Researcher: The site on thiol reductase thioredoxin from Aerococcus mixes charged, polar and hydrophobic groups across helices and loops. A binder has to cover the greasy parts while giving partners to the polar groups it takes out of water.

The target sequence is: MAYSESEFNEAVEKLNWVNAKDLLSNLDSKEESLVFVGRPTCPYCRKFLPKLIEIIESDDLEIAYLDSTATAESVAIQEFREQAQVATVPALVRIGGEKRLENLGVDSSDSIESIREKIAQ

The starting design, a 90-residue minibinder, is: NIRIEIKSIDEQILANIIEAVKDANPEKFGDAISKYQTLQKKKRQFVELVKESKSGKDREEVMEKFKILRAQLFLLNYDVLTIIENRKNQ

Backbone model:
């Protein structure tokens, strides 16, 4: 069920890639957006992503991807993760709307339905 | 003081790497060893930055490099914490 690194990379290529600086500049947006924070070398990310992809496809969701290993953006990524309370990956973060910035608290062992519930809240 | 912060996070990362290797999972050993090797590389970069700070190089440029190194060490610590979480959630 878990992706290989190759399968992970193929899956995230299809997502909208974002950088942390843009995410931080969008906290006051009235429209909410979702971002998946992860990396291919994390086995929990590889366990989580197949379930997220199924939700994206079945629910027609738009979820962006932030590569937690993008070293050229280290200062912005560190700042984003600190503000969003993303100590570990995988993480799913809501940007904008009433709460401005919310770590949904997903876990790689969450069922698809548990992930859906966290997204809907 | 940014240099003190860097030394402090370095010690924290090492302690967390030691915690990560207590798990007998072979995949986690390899990942933890990789993080240790990265930590050693960052320690060497820190030594070189200290030398640069004494050589009369642009203070603003050197300070920016210290800030980048600090951010990279925080991110490395996050990576190690993810490895540790693997032990707790299996």
């Amino acid at each position: 069920m878990a992706y290989s690194e190759s399968e992970f990379n193929e899956a995230v290529e299809k997502l909208n890639w974002v950088n942390a600086k843009d995410l931080l500049s969008n906290l006051d947006s009235k429209e909410e957006s979702l971002v998946f924070v992860g990396r291919p070398t994390c086995p929990y990310c590889r366990k989580f992503l197949p379930k997220l992809i199924e939700i994206i496809e079945s629910d027609d969701l738009e979820i962006a991807y932030l590569d937690s290993t993008a070293t050229a953006e280290s200062v912005a990524i560190q700042e984003f993760r600190e503000q969003a309370q993303v100590a570990t990956v995988p993480a799913l973060v809501r940007i904008g709307g009433e709460k401005r910035l919310e770590n949904l608290g997903v876990d790689s062992s969450d069922s698809i339905e548990s992930i859906r519930e966290k997204i809907a809240q | 003081n940014i240099r003190i912060e860097i030394k402090s996070i370095d010690e924290q990362i090492l302690a967390n790497i030691i915690e990560a290797v207590k798990d007998a999972n072979p995949e986690k050993f390899g990942d933890a060893i990789s993080k240790y090797q990265t930590l050693q590389k960052k320690k060497r970069q820190f030594v070189e930055l200290v030398k640069e700070s004494k050589s009369g190089k642009d203070r603003e440029e050197v300070m920016e490099k210290f800030k980048i190194l600090r951010a990279q060490l925080f991110l490395l610590n996050y990576d190690v914490l993810t490895i540790i979480e693997n032990r707790k959630n299996q």

Modeller: All structures and binding outcomes here are computed, and none is measured. Each design is compared with the baseline, the best design so far.

Researcher: How does the binder mutation K35Y change binding?

Modeller: It boosts predicted binding and joins the baseline. K35, on helix 2, puts a positive charge near target R39. Tyrosine only grazes that arginine, so relief of repulsion is the likely reason. Meanwhile, binder T82 gains packing against target Y44, and binder N86 trades a backbone hydrogen bond to Y44 for a bond to target S108.

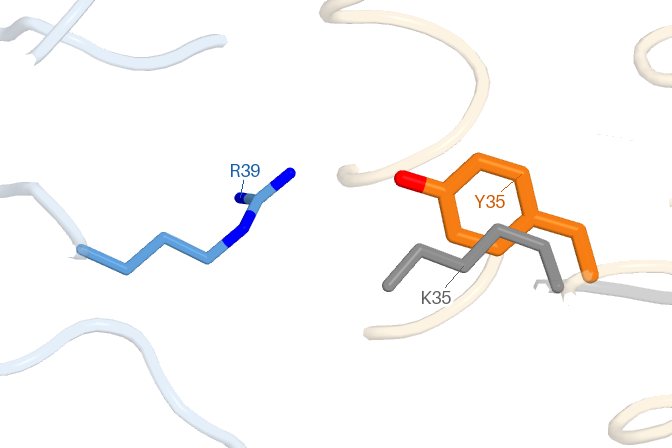
K35Y beside target R39, with the old side chain gray, the new one orange and the target's residues blue. Each close-up shows one of several predicted models, with close polar atoms joined by dashes; the discussion ignores those that don't recur across predictions.

Researcher: Should I worry that T82S might wreck binding?

Modeller: Yes, binding is predicted to worsen sharply. T82, on helix 3, rests against target Y44, T88 and V89 and hydrogen-bonds to the V89 backbone. With serine, no reliable binding arrangement emerges. Serine keeps the hydroxyl but lacks the methyl, which probably supplies packing and orients that bond.

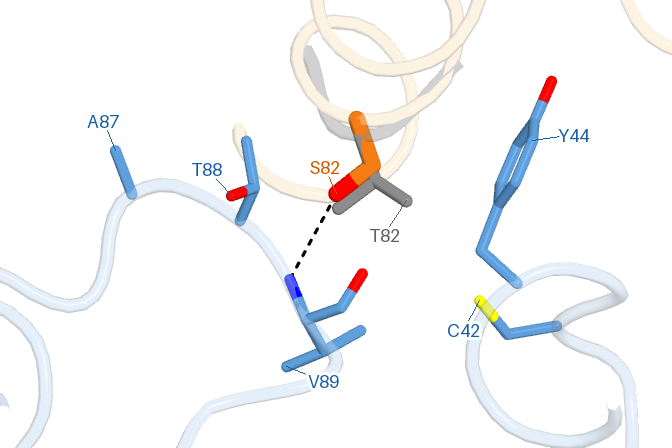
T82S with target C42, Y44, A87, T88 and V89.

Researcher: How does Q72L fare against the baseline?

Modeller: It fares far worse in the prediction. Q72, on helix 3, only brushes target S74, yet the leucine design cannot be placed with confidence. So slight a contact does not explain the loss.

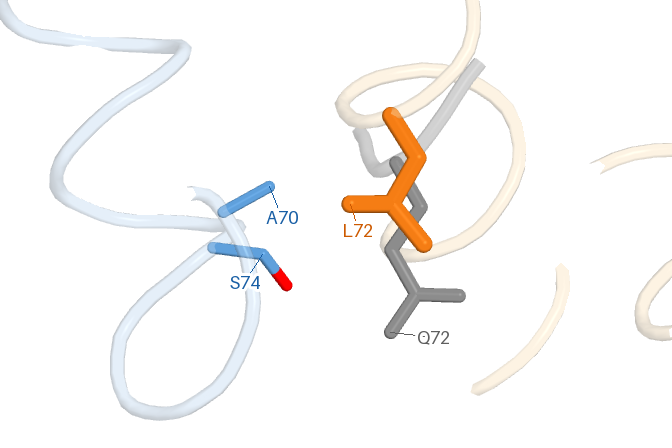
Q72L laid onto the earlier design's pose, with target A70 and S74.

Researcher: Would F74W make a stronger or weaker binder?

Modeller: Weaker, as modelled. Both rings lie against target Q78 from helix 3, and binder Y35 even gains a hydrogen bond to target R39. The bulkier indole may fit less comfortably, though the contacts show no clear cause.

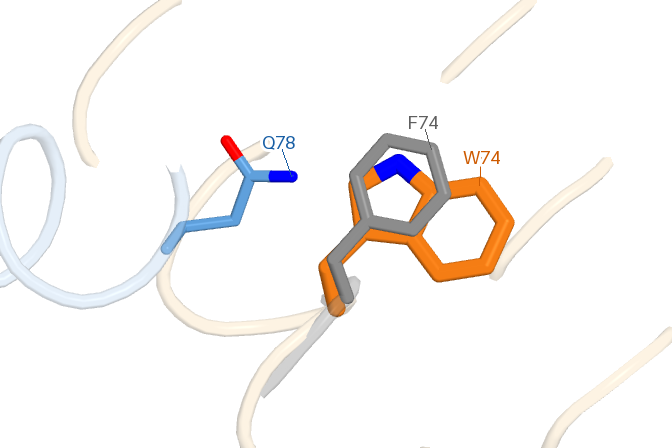
F74W beside target Q78.

Researcher: What is the net effect of D79V?

Modeller: A large net loss in predicted binding. D79, on helix 3, lies against target R39 and forms a salt bridge with it. Valine cannot pair with that charge, which plausibly explains why the binder's placement becomes uncertain.

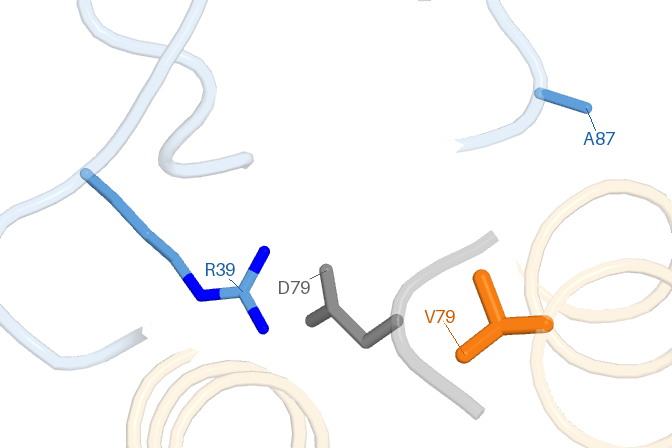
D79V laid onto the earlier design's pose, with target R39 and A87.

Researcher: Explain briefly what N86H does to binding.

Modeller: It erodes computed binding. N86, on helix 3, touches target Y44 and hydrogen-bonds to target S108 and the V89 backbone. Histidine keeps only the Y44 contact, suggesting that its ring cannot put polar atoms where the small amide does.

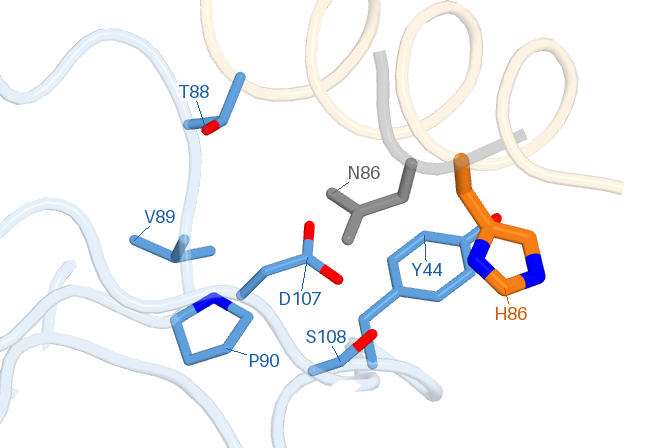
N86H with target Y44, V89, S108 and their neighbours.

Researcher: I'm worried F74H might damage binding. Should I be?

Modeller: No, it is predicted to enhance it, so the baseline becomes K35Y/F74H. Histidine sits against target Q78 just as phenylalanine does, so the contacts leave the reason open. A smaller, more polar ring may suit the glutamine's amide, which would also fit the decline with tryptophan.

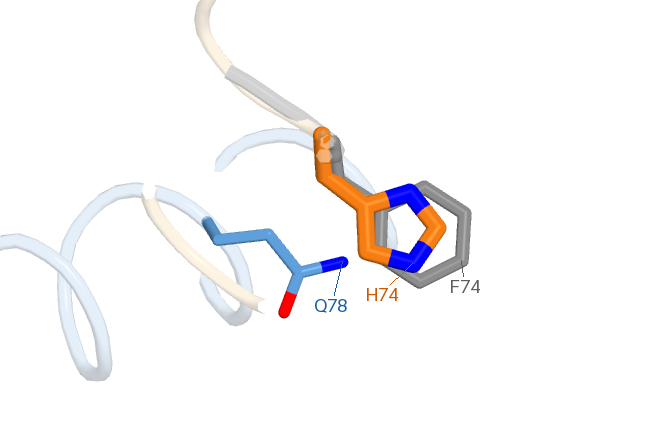
F74H beside target Q78.

Researcher: How does the K28E design compare with that baseline?

Modeller: It is predicted to fare far better, making the baseline K28E/K35Y/F74H. K28, on helix 2, has no lasting contact with the target, whereas glutamate hydrogen-bonds to target Y44. Binder E27 now meets target P43 and forms a salt bridge with target R46, while binder Y35 hydrogen-bonds to target R39. Reversing the charge probably lets helix 2 settle against this arginine-bearing surface.

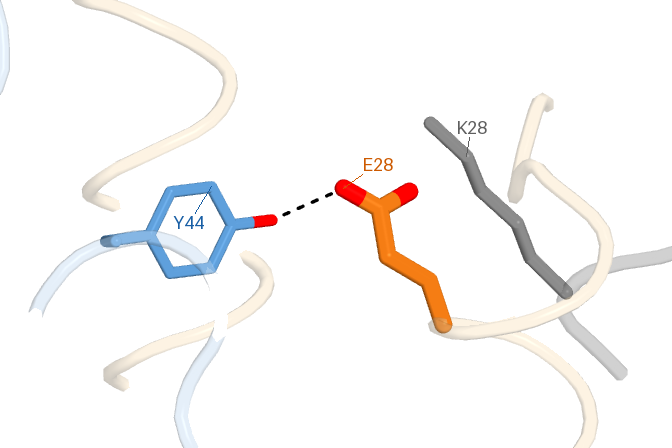
K28E beside target Y44, with the old binder laid onto the new pose.

Researcher: On this baseline, would you call T82S stronger or weaker?

Modeller: Much weaker, by prediction. Threonine still packs with target Y44 and V89 and bonds to the V89 backbone, and serine again leaves the complex poorly defined. The added helix 2 contacts apparently cannot make up for the missing methyl.

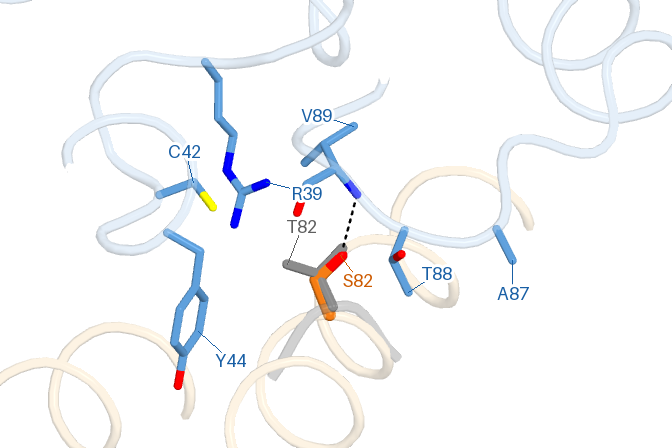
T82S with target R39, C42, Y44, A87, T88 and V89.

Researcher: What does L75T do to binding overall?

Modeller: It brings a large computed loss. L75, on helix 3, nestles against S74, I77 and Q78 of a target helix, and the threonine design finds no dependable fit. Threonine is shorter, more polar and less suited to helices, so it probably leaves that surface poorly covered.

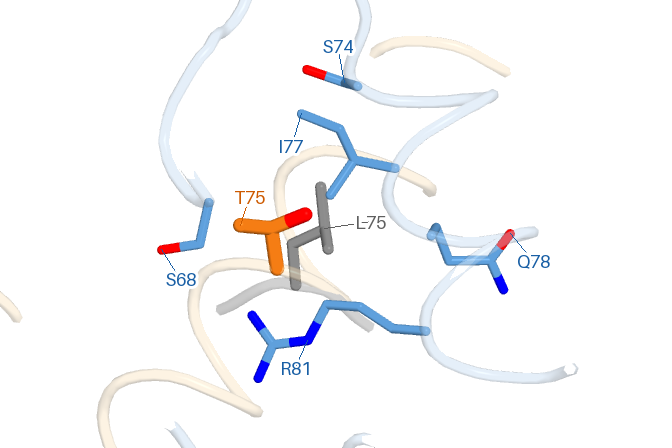
L75T with target S68, S74, I77, Q78 and R81.

Researcher: How does I83W change binding?

Modeller: It erodes predicted binding severely. I83, on helix 3, just skims target Y44, and tryptophan makes no consistent target contact. Binder N86 gains a backbone hydrogen bond to Y44, but binder E27 loses target P43 and R46, and binder E28 loses its bond to Y44. The large ring may push helix 2 away.

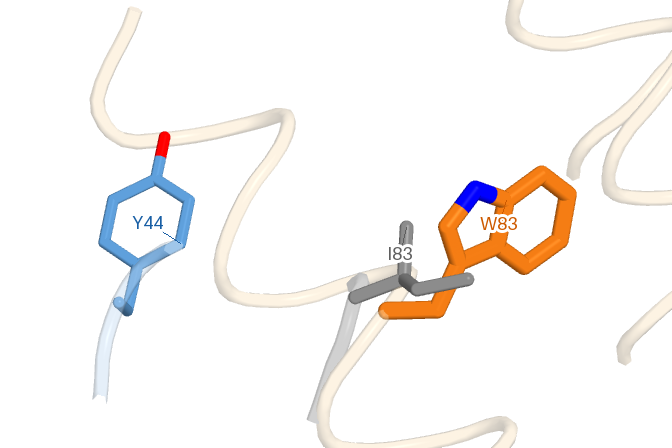
I83W beside target Y44.

Researcher: Is there reason to worry about N86M?

Modeller: Yes, binding is expected to worsen greatly. Methionine keeps the contact with target Y44 but loses the hydrogen bond to the target's V89 backbone. Binder N89 also loses its packing against target D107 and a backbone hydrogen bond to target S109. As with histidine, packing alone seems a poor substitute for the amide's bonding.

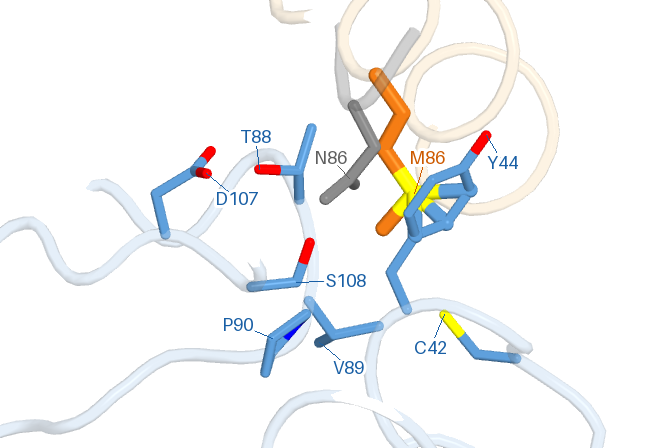
N86M with target Y44, V89, D107 and their neighbours.

Researcher: Could you describe how A71L fares?

Modeller: Far worse than the baseline, as computed. A71, on helix 3, tucks its methyl against target S74, V75 and Q78. Leucine yields no convincing complex, probably because the two helices approach too closely to admit it.

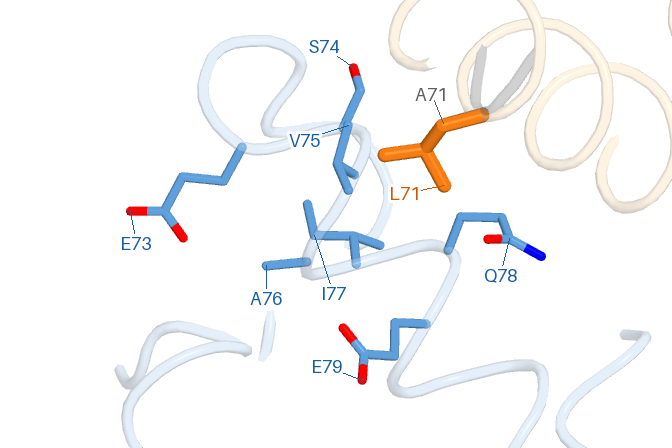
A71L laid onto the earlier design's pose, with target residues E73 through E79.

Researcher: Would Y78D give a stronger or weaker binder?

Modeller: A much weaker one, in the model. Y78, on helix 3, lies against target R81 and A87, and with aspartate the binding mode is unresolved. An acid near arginine might look attractive, but this short side chain probably cannot replace the ring's broad packing surface.

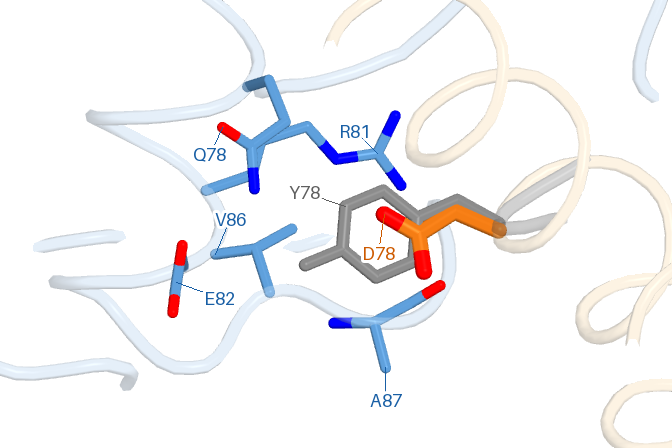
Y78D laid onto the earlier design's pose, with target Q78, R81, E82, V86 and A87.

Researcher: What is the net effect of A71H?

Modeller: A large net loss is predicted. Alanine's close fit against target S74, V75 and Q78 gives way to an uncertain placement. Polar histidine and greasy leucine both do badly here, which points to size as the problem.

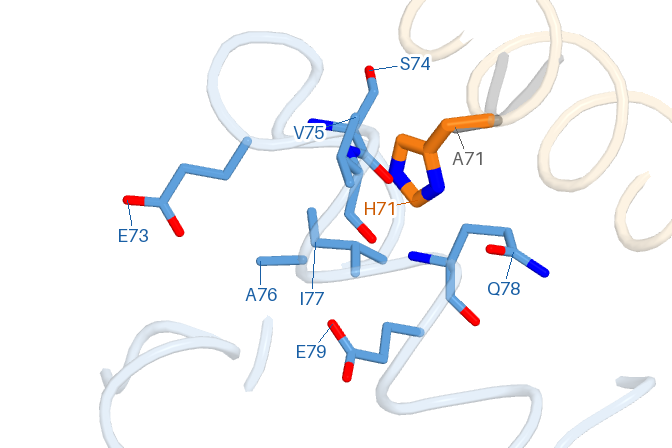
A71H laid onto the earlier design's pose, with target residues E73 through E79.

Researcher: How does L81I change binding?

Modeller: It leaves predicted binding about as it is, and the baseline keeps leucine. On helix 3, either isomer makes only glancing contact with target A87 and T88, so moving the branch probably matters little.

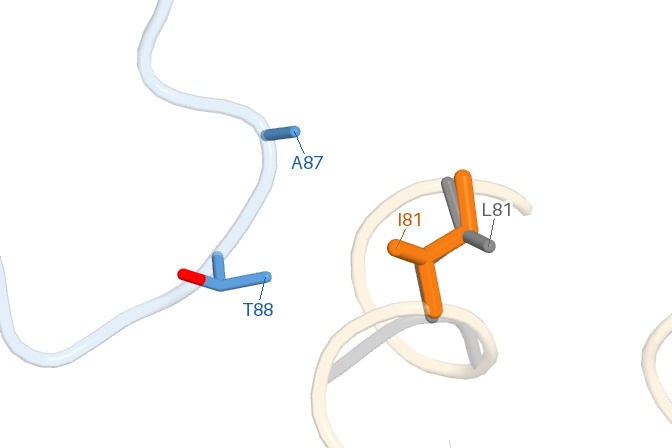
L81I beside target A87 and T88.

Researcher: Which design is best overall?

Modeller: K28E/K35Y/F74H, which has a confidently modelled interface and is predicted to bind far better than the start.

Its sequence is: NIRIEIKSIDEQILANIIEAVKDANPEEFGDAISYYQTLQKKKRQFVELVKESKSGKDREEVMEKFKILRAQLHLLNYDVLTIIENRKNQ

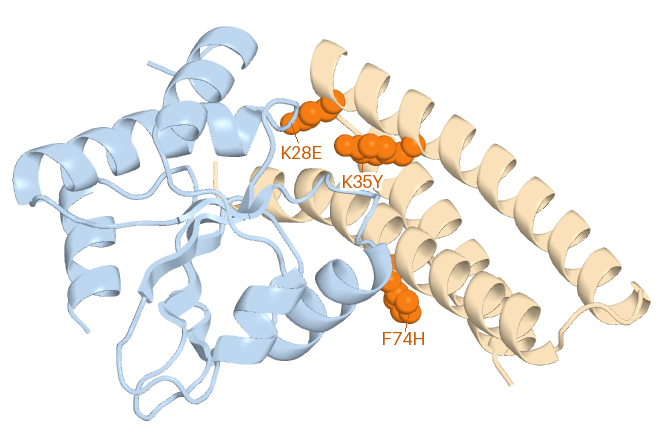
The whole final complex, with the target pale blue, the binder pale orange and the side chains that differ from the start as orange spheres.

Researcher: What does this target want from a binder?

Modeller: The predictions favor a closely fitted helix 3. Against the target helix, that means a tiny side chain at binder position 71, a hydrophobic leucine at 75, a broad ring at 78, and histidine over larger rings at 74. Against the target loops, they favor an acid at 79 for R39, with threonine at 82 and asparagine at 86 to bond to the V89 backbone while packing beside Y44.

On helix 2, they favor acids at 27 and 28, facing target R46 and Y44, and a neutral hydrogen-bonding residue at 35 beside target R39. Binder position 81 tolerates isoleucine. They disfavor lysine at 28 or 35, extra bulk at 71, 74 or 83, leucine at 72, and mutations that strip packing or polar partners from 75, 78, 79, 82 or 86, even by a single methyl at 82.